An isoleucine sat on a helix of the target with acidic residues close on either side, a greasy knob amid negative charge. The target was a carrier domain-containing protein from the Terrabacteria group, and the binder was a nanobody. Every structure and binding effect you will meet here was computed, and none was measured.

The target sequence was: MAGAQPHLRRIEQYWHWKGLAMVDRDPVVVVHTAIADALGLEPEEVSGPATLINDLGAESIDLLDILFRLERGLQVKIEAAELAEYVQGGIPDEEFGDESEIVTAAGLAQLKLVMPQIDTAALVGRLKADQVMGLFTVDNLVRLVLARLSAEVVR

The starting nanobody was: QVQLQESGGGLVQAGGSLRLSCTTSGRTSSIAVLSWFRQAPGEEREFVGAIELSSGRTYYADSVKGRFTISRDNAKNTFYLQMNSLKTEDTAVYYCAAYAYVSPRVKGALYVYWGQGTQVTVSS

Folding the sequences together gives this model.
């Protein structure tokens, strides 16, 4: 009378499911959810073009919270320093910004590579170093996360 | 750029209280967020709490919410972690971390600076 073996069959299905579930998570949804939860926003308030700081009101602590939530949700660890290096692209500080803390032409070219939506012509001679993260959008974060996930899969 | 030194760790009985200090030096005006982390033996480093210096907003891990409080004394460049109702599970090395702007020339991104840690042991 025994369903003595049905749990063994479910265990085998569970293994198969677990593999598919790991592959099928939508990183875009995870990023948007992390932002909404960290900022106390409704999901509809988190649009791809919105800047985290200027449009959505993120403070530095909120950016850190978002990164922690992404680590939990995608098992991808992104340190705050890696976010800074991603934006600056390895360009030395003295080449990225001048002595007045204005982002240089070389700095703007780097920013355009990772934030293609910015209008570099409008920013020449005007973008202060401490305003750079104010340009960073939800879509820019999604792009970084997707790049990191591709690196993890390749191993 | 920024140096941190923790103090105030020690042995305390469960249910007791302890206050940790984190003294900051160097370019302390560049600090945007001051955080506390902890690490128990064989475990990964765990977030405890943080304070946003510009707004004074604080955040806490669920495991410590209501028991731990972060505060600061700007006159002394010192931050505190007040730990109340301590449990044996709170036993760990506690670290402060400062998230600060990278350079006086370019202030676009935050880098983390770590203290060396202070041991907290909660006995039953």
């Amino acid at each position: 009378m025994a369903g003595a073996q049905p749990h063994l069959r479910r265990i085998e299905q569970y293994w198969h499911w677990k593999g598919l579930a790991m592959v099928d998570r939508d990183p875009v949804v995870v990023v948007h959810t992390a932002i909404a939860d960290a900022l106390g926003l409704e999901p509809e308030e988190v649009s791809g073009p919105a800047t985290l700081i200027n449009d959505l009101g993120a403070e530095s602590i909120d950016l850190l919270d978002i990164l922690f939530r992404l680590e939990r949700g995608l098992q991808v660890k992104i340190e705050a320093a890696e976010l800074a290096e991603y934006v600056q692209g390895g360009i030395p500080d003295e080449e990225f910004g001048d002595e007045s803390e204005i982002v240089t032409a070389a700095g703007l070219a780097q920013l355009k590579l990772v934030m293609p939506q910015i209008d570099t012509a409008a920013l020449v001679g005007r973008l202060k170093a401490d305003q750079v993260m104010g340009l960073f959008t939800v879509d820019n974060l999604v792009r970084l996360v997707l790049a990191r996930l591709s690196a993890e899969v390749v191993r | 750029q920024v140096q941190l030194q923790e103090s105030g760790g020690g042995l305390v009985q469960a249910g007791g209280s302890l206050r940790l200090s984190c003294t900051t030096s160097g370019r302390t005006s560049s600090i945007a967020v001051l955080s506390w982390f902890r690490q128990a033996p064989g475990e990964e480093r765990e977030f405890v709490g943080a304070i946003e210096l510009s707004s004074g907003r604080t955040y806490y891990a669920d495991s410590v919410k209501g028991r731990f409080t972060i505060s600061r004394d700007n006159a002394k460049n010192t931050f505190y972690l007040q730990m109340n109702s301590l449990k044996t599970e709170d036993t760990a090395v506690y670290y402060c971390a400062a998230y600060a702007y990278v350079s006086p020339r370019v202030k676009g991104a935050l880098y983390v600076y770590w203290g060396q840690g202070t041991q907290v042991t909660v006995s039953s």

Numbering ran sequentially along each chain, with no antibody scheme. That isoleucine was the target's Ile61, and the nanobody surrounded it with Val33 from CDR1 and Ala50, Glu52 and Tyr59 from CDR2, while CDR3 lay across neighbouring helices and loops. Each variant was made from the best design so far, which I'll call the baseline.

## E52V

We begin in CDR2, where Glu52 rested against the target's Glu59 and Ile61 and hydrogen-bonded to the backbone of Ser60 and Ile61. After E52V, the binder showed a large loss in predicted affinity relative to the baseline. No reliable bound structure emerged. Valine removed a close pairing of like charges, but the hydrogen bonds were probably worth more.

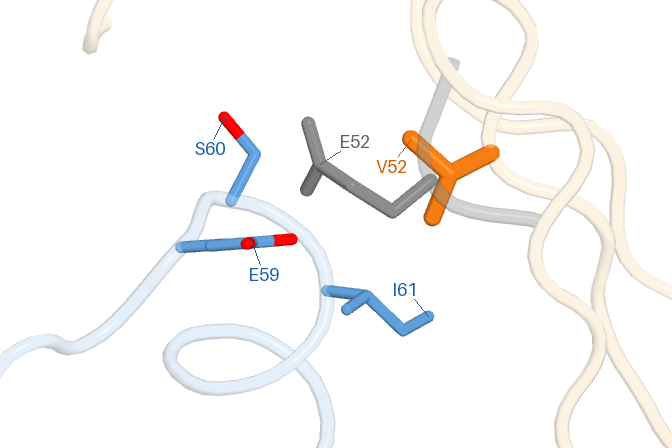
E52V is shown with the old side chain in gray, the new one in orange, and the target's Glu59, Ser60 and Ile61 in blue. Only one of the repeated predictions is pictured each time, with dashes for its possible hydrogen bonds; the text follows the consensus of the predictions, so the two can differ.

## R57K and L110G

Arg57 in CDR2 formed salt bridges with the target's Glu59 and Asp62, while Leu110 in CDR3 grazed its Ser60, Ala80, Ala81 and Ala84. The variant with R57K and L110G was predicted to bind far less avidly than the baseline. Its placement was uncertain, and the cause could have been lysine's shorter reach, glycine's flexibility, or both.

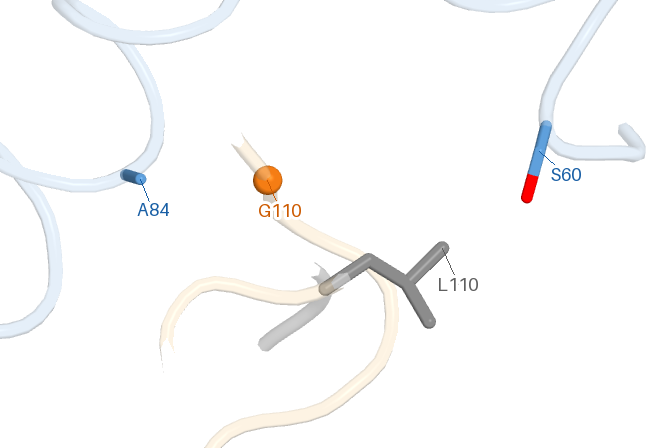
L110G is shown beside the target's Ser60 and Ala84.

## S55D

Ser55 in CDR2 hydrogen-bonded to the target's Glu59. With S55D in place, computed binding went down sharply. There was no dependable complex to inspect, but aspartate would presumably put a negative charge where the glutamate had found a hydrogen-bond donor.

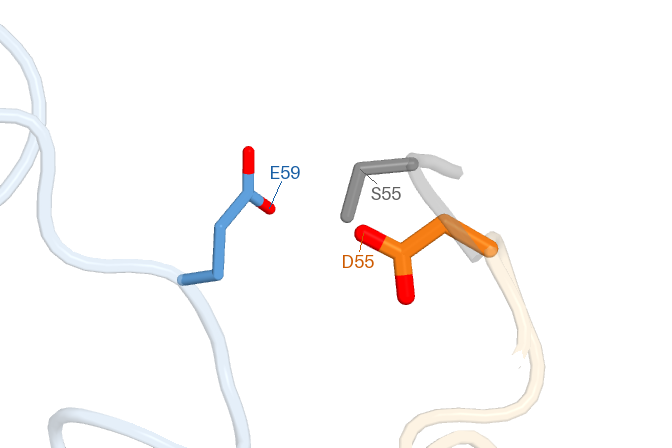
S55D is shown beside the target's Glu59.

## R105S

Arg105 in CDR3 brushed the target's Glu94, Asp98, Glu99, Glu101 and Ala129. Once R105S was made, the binder was expected to grip much more loosely than the baseline did. It found no convincing position. Even with such light contact, a positive charge may have drawn the loop toward this acidic stretch.

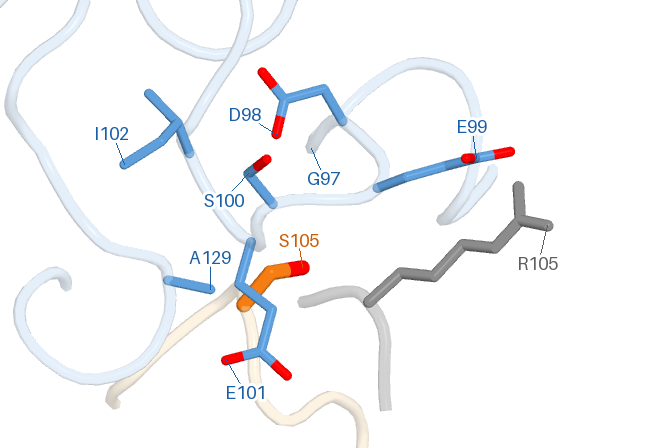
R105S is laid onto the baseline's pose, near target residues including Asp98, Glu99 and Glu101.

## L110I

The binder's Leu110, lightly touching the target's Ser60 and nearby alanines, now changed alone. After L110I, modelled affinity fell far below the baseline's. The binding mode was unresolved, and those faint contacts did not explain so large an effect from moving a branch point.

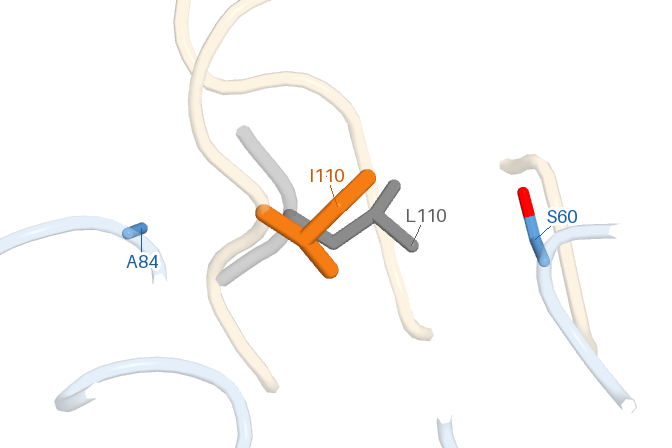
L110I is overlaid on the baseline's pose, with the target's Ser60 and Ala84.

## A109M

Ala109 in CDR3 sat against Ala84 on a target helix. The A109M variant was predicted to bind much less avidly than the baseline. It had no well-defined fit, perhaps because the close approach of two alanines left little room for methionine.

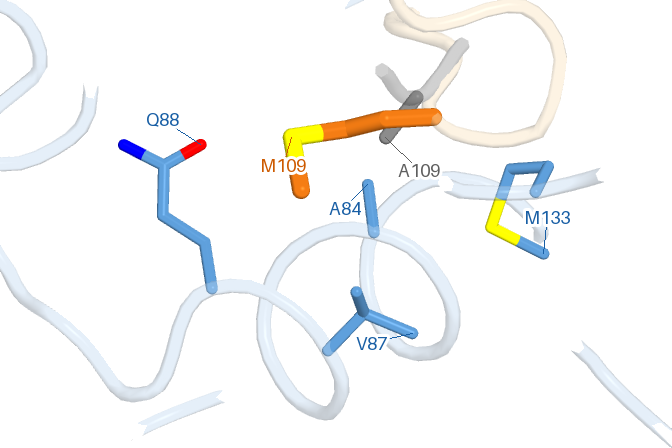
A109M is laid onto the baseline's pose, among the target's Ala84, Val87, Gln88 and Met133.

## Y99M

The binder's Tyr99, early in CDR3, leaned on the target's Leu64 and Ala80. When Y99M was introduced, predicted binding dropped steeply. No trustworthy arrangement resulted. Methionine is hydrophobic, but a flexible chain may have been a poor substitute for a broad, rigid ring.

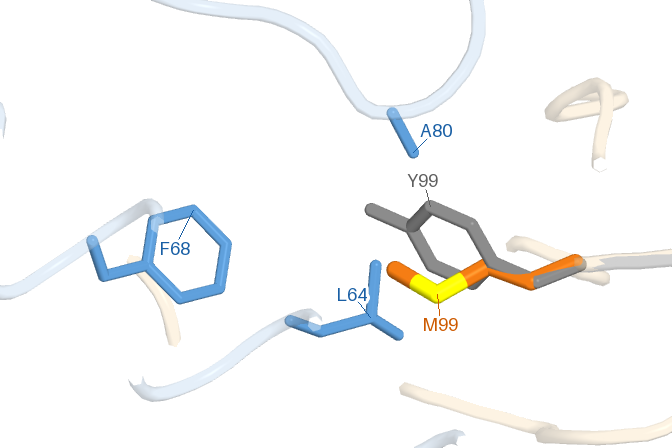
Y99M is overlaid on the baseline's pose, with the target's Leu64, Phe68 and Ala80.

## Y99Q

The same tyrosine, lying against the target's Leu64 and Ala80, next became glutamine. With Y99Q, the modelled grip was far looser than the baseline's. Again the complex was uncertain. Neither a greasy nor a polar chain had replaced tyrosine, which suggested that the ring's shape mattered.

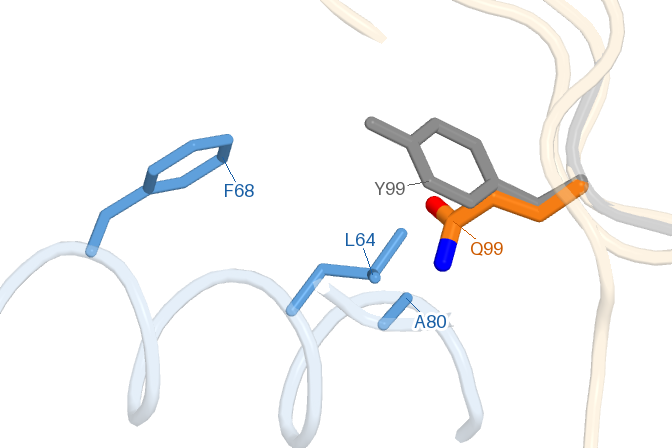
Y99Q is laid onto the baseline's pose, with the target's Leu64, Phe68 and Ala80.

## K107F and A109F

In CDR3, Lys107 touched the target's Asp130, and Ala109 its Ala84. After K107F and A109F, the binder showed a large computed loss in affinity against the baseline. It could not be placed reliably. Crowding at position 109 would fit the methionine result, though the lost lysine charge could also have contributed.

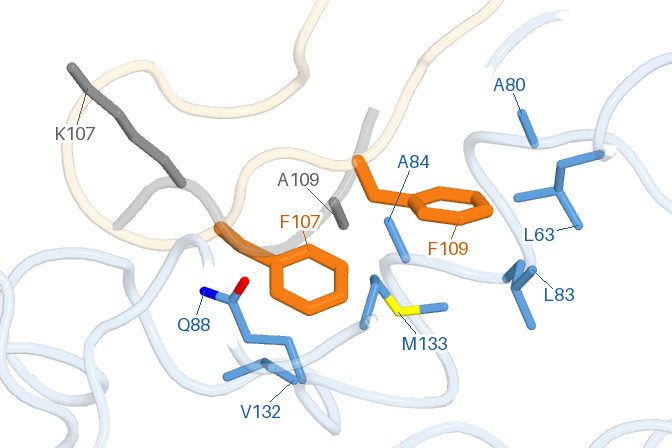
K107F and A109F are shown with target residues including Ala80, Ala84, Gln88 and Met133.

## V112R

Val112, late in CDR3, had no consistent contact with the target. The V112R variant was predicted to bind more avidly than the baseline. Arg112 formed a salt bridge with the target's Glu79, so its length and charge apparently recruited a loop residue that valine could not. This variant became the baseline.

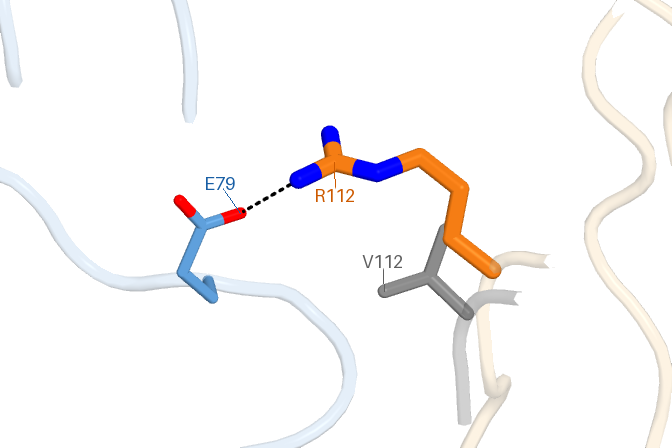
V112R is shown beside the target's Glu79.

## V102S and V106I

In this baseline's CDR3, Val102 had no regular partner, and Val106 rested on the target's Phe96. With V102S and V106I together, computed binding went up. Ser102 still made no lasting contact, while Ile106 kept Phe96 and also reached the target's Gln88. Extra packing was a plausible reason, but neither mutation was tested alone. Both were carried forward, alongside V112R.

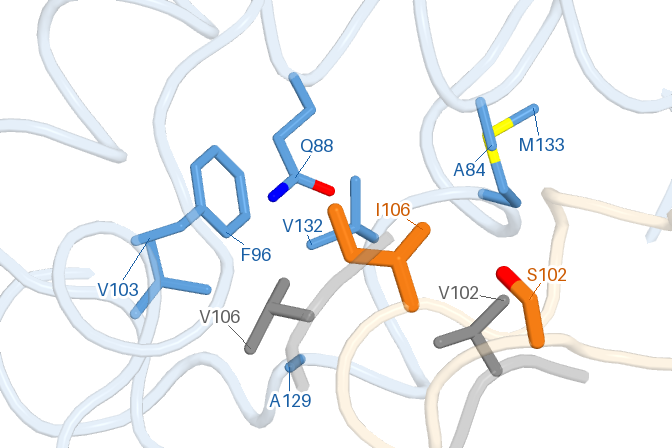
V106I and V102S are shown with target residues including Gln88, Phe96 and Ala129.

## R105V

By now the binder's Arg105 lay against the target's Asp93, hydrogen-bonded to the backbone of Asp93, Gly97 and Asp98, and shared a backbone-to-backbone hydrogen bond with Asp130. Once R105V was made, the binder was expected to grip more loosely than the baseline did. Valine nestled against the target's Asp93 and Phe96, but that evidently did not repay the lost hydrogen bonds and charge. Arginine stayed.

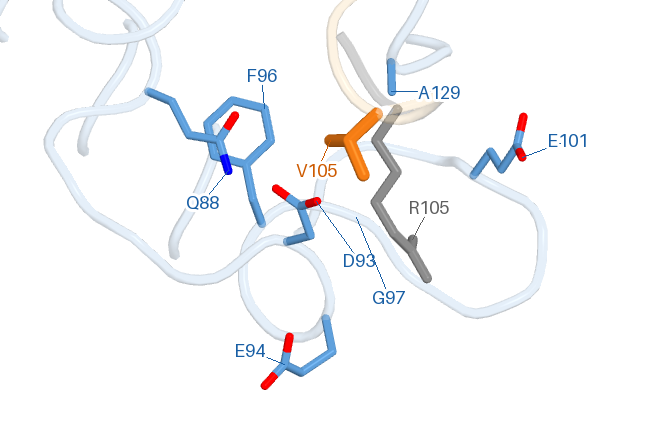
R105V is shown with target residues including Asp93, Phe96 and Gly97.

## P104G

Pro104 in CDR3 only skimmed the target's Asp130. After P104G, the binder showed a large gain in predicted affinity over the baseline.

Glycine itself merely grazed the target's Glu101, but its neighbours shifted. The binder's Arg105 gained packing against the target's Asp98 and Glu99, and Lys107 formed a salt bridge with the target's Glu101. Meanwhile, the binder's Tyr59 lost its packing on the target's Ile61 and its hydrogen bond to Asp62, and Ser103 lost its hydrogen bond to the target's Asp93. Proline restricts the backbone, so glycine may have freed the loop to bring its positive charges against the acidic surface. This became the baseline.

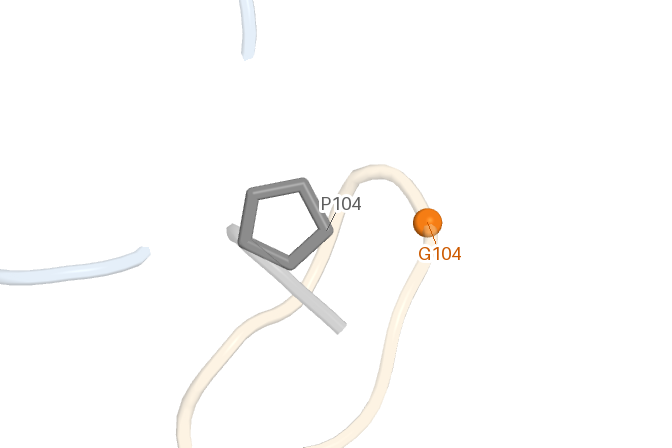
P104G is shown with the earlier binder laid onto the new pose and no target residue near enough to draw.

## R57Y

Back in CDR2, Arg57 still bridged to the target's Glu59 and Asp62. The R57Y variant was predicted to bind far less avidly than the baseline. No credible complex emerged, probably because neutral tyrosine could not replace those salt bridges.

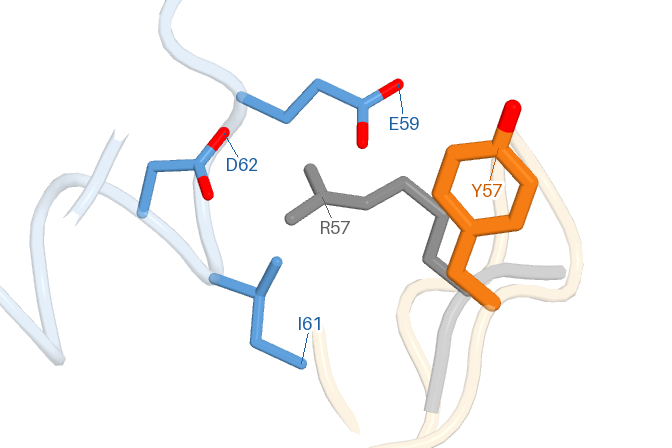
R57Y is overlaid on the baseline's pose, with the target's Glu59, Ile61 and Asp62.

## E52I

The binder's Glu52 remained close to the target's Glu59, holding the backbone of Ser60 and Ile61. With E52I, modelled binding fell far below the baseline's. The bound geometry was uncertain. Like valine, isoleucine offered no side-chain hydrogen bonds, which again pointed to a polar role for this position.

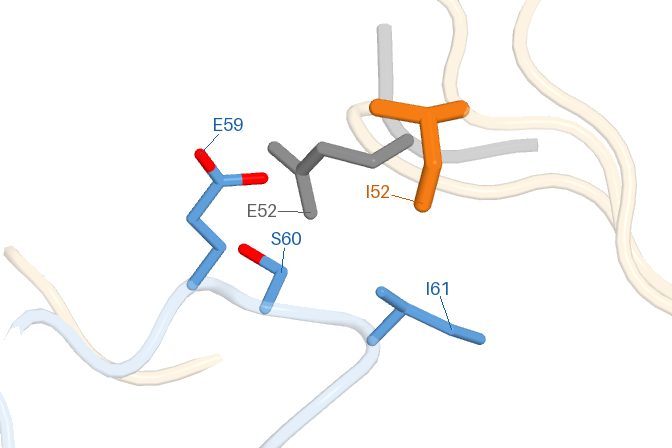
E52I is shown beside the target's Glu59, Ser60 and Ile61.

## R105H and A109V

The binder's Arg105 lay along the target's Glu94, Asp98 and Glu99, and Ala109 now met the target's Ala81. Once R105H and A109V were made, the predicted grip was much looser than the baseline's. No clear fit was found. Histidine is mostly neutral and valine is bulkier than alanine, so either could have been responsible.

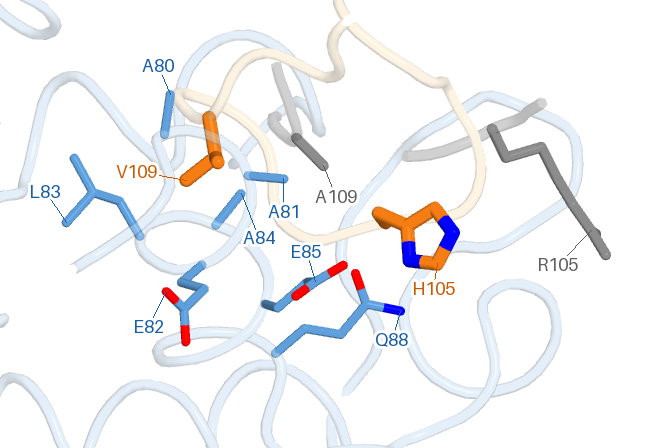
R105H and A109V are laid onto the baseline's pose, with target residues including Ala81, Ala84 and Glu85.

## A50F and R105K

Ala50 in CDR2 touched the target's Ile61, while Arg105 contacted that same acidic stretch. After A50F and R105K, computed affinity showed a large loss relative to the baseline. The binder had no settled placement. The ring may have crowded Ile61, or lysine, despite keeping the charge, may have lacked arginine's reach and flat head.

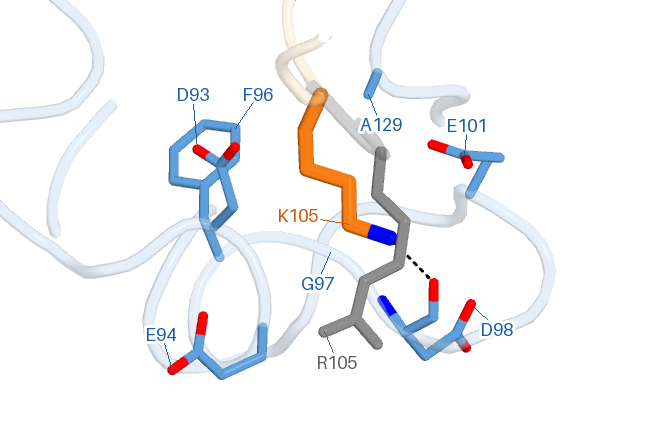
R105K is shown with target residues including Glu94, Asp98 and Glu101.

## A50Y and S55K

In CDR2, Ala50 met the target's Ile61, and Ser55 hydrogen-bonded to its Glu59. The variant with A50Y and S55K was expected to bind much less avidly than the baseline. It gave no reliable structure. Lysine might seem a natural partner for glutamate, but both mutations added bulk where space was probably tight, and their effects could not be separated.

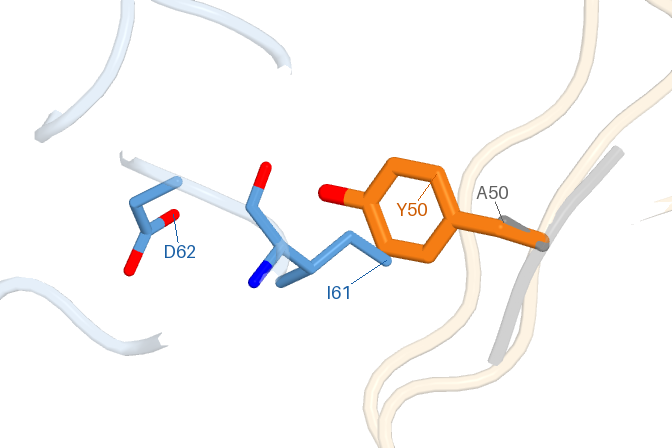
A50Y is overlaid on the baseline's pose, with the target's Ile61 and Asp62.

## What the predictions favored

The best design overall carried V102S, P104G, V106I and V112R. Its predicted binding was far better than that of the starting nanobody, and its interface was modelled with confidence.

Its sequence was: QVQLQESGGGLVQAGGSLRLSCTTSGRTSSIAVLSWFRQAPGEEREFVGAIELSSGRTYYADSVKGRFTISRDNAKNTFYLQMNSLKTEDTAVYYCAAYAYSSGRIKGALYRYWGQGTQVTVSS

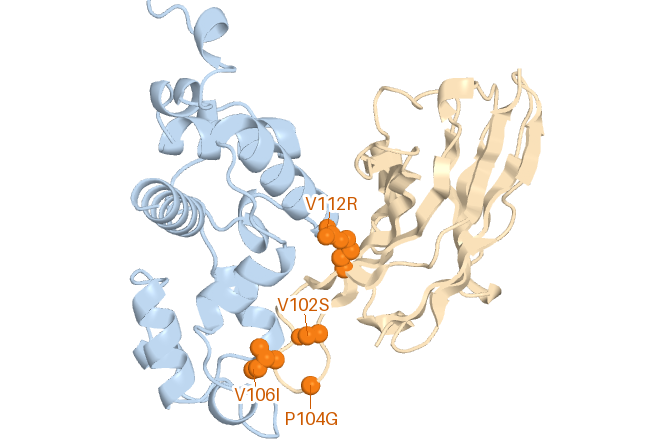
The whole final complex is shown with the target in pale blue, the binder in pale orange, and the side chains that differ from the start as orange spheres.

So what did this target want? Around its Ile61, the predictions favored compact packing bordered by polar contacts. The binder's Val33, never varied, and Ala50 supplied packing. Glu52 held the target's backbone, Ser55 hydrogen-bonded to its Glu59, and Arg57 paired with its Glu59 and Asp62.

Along CDR3, they favored positive charge facing the target's acids: Arg105 by Glu94, Asp98 and Glu99, Lys107 at Glu101, and Arg112 at Glu79, with a flexible glycine at binder position 104. Hydrophobic and aromatic side chains filled in the rest, with the binder's Tyr99 on the target's Leu64, Ile106 on Phe96, Leu110 on Ala80, and Ala109 and Tyr111 on Ala81. The binder's Tyr101 and Tyr111 also hydrogen-bonded to the target's Ser60 and Glu85, respectively.

On the binder, the predictions argued against branched hydrophobic residues at 52, an acid at 55, replacing arginine at 57 or 105, losing the ring at 99, and reshaping Leu110. They also favored keeping position 109 small and, on the evidence of paired mutations alone, position 50 as well.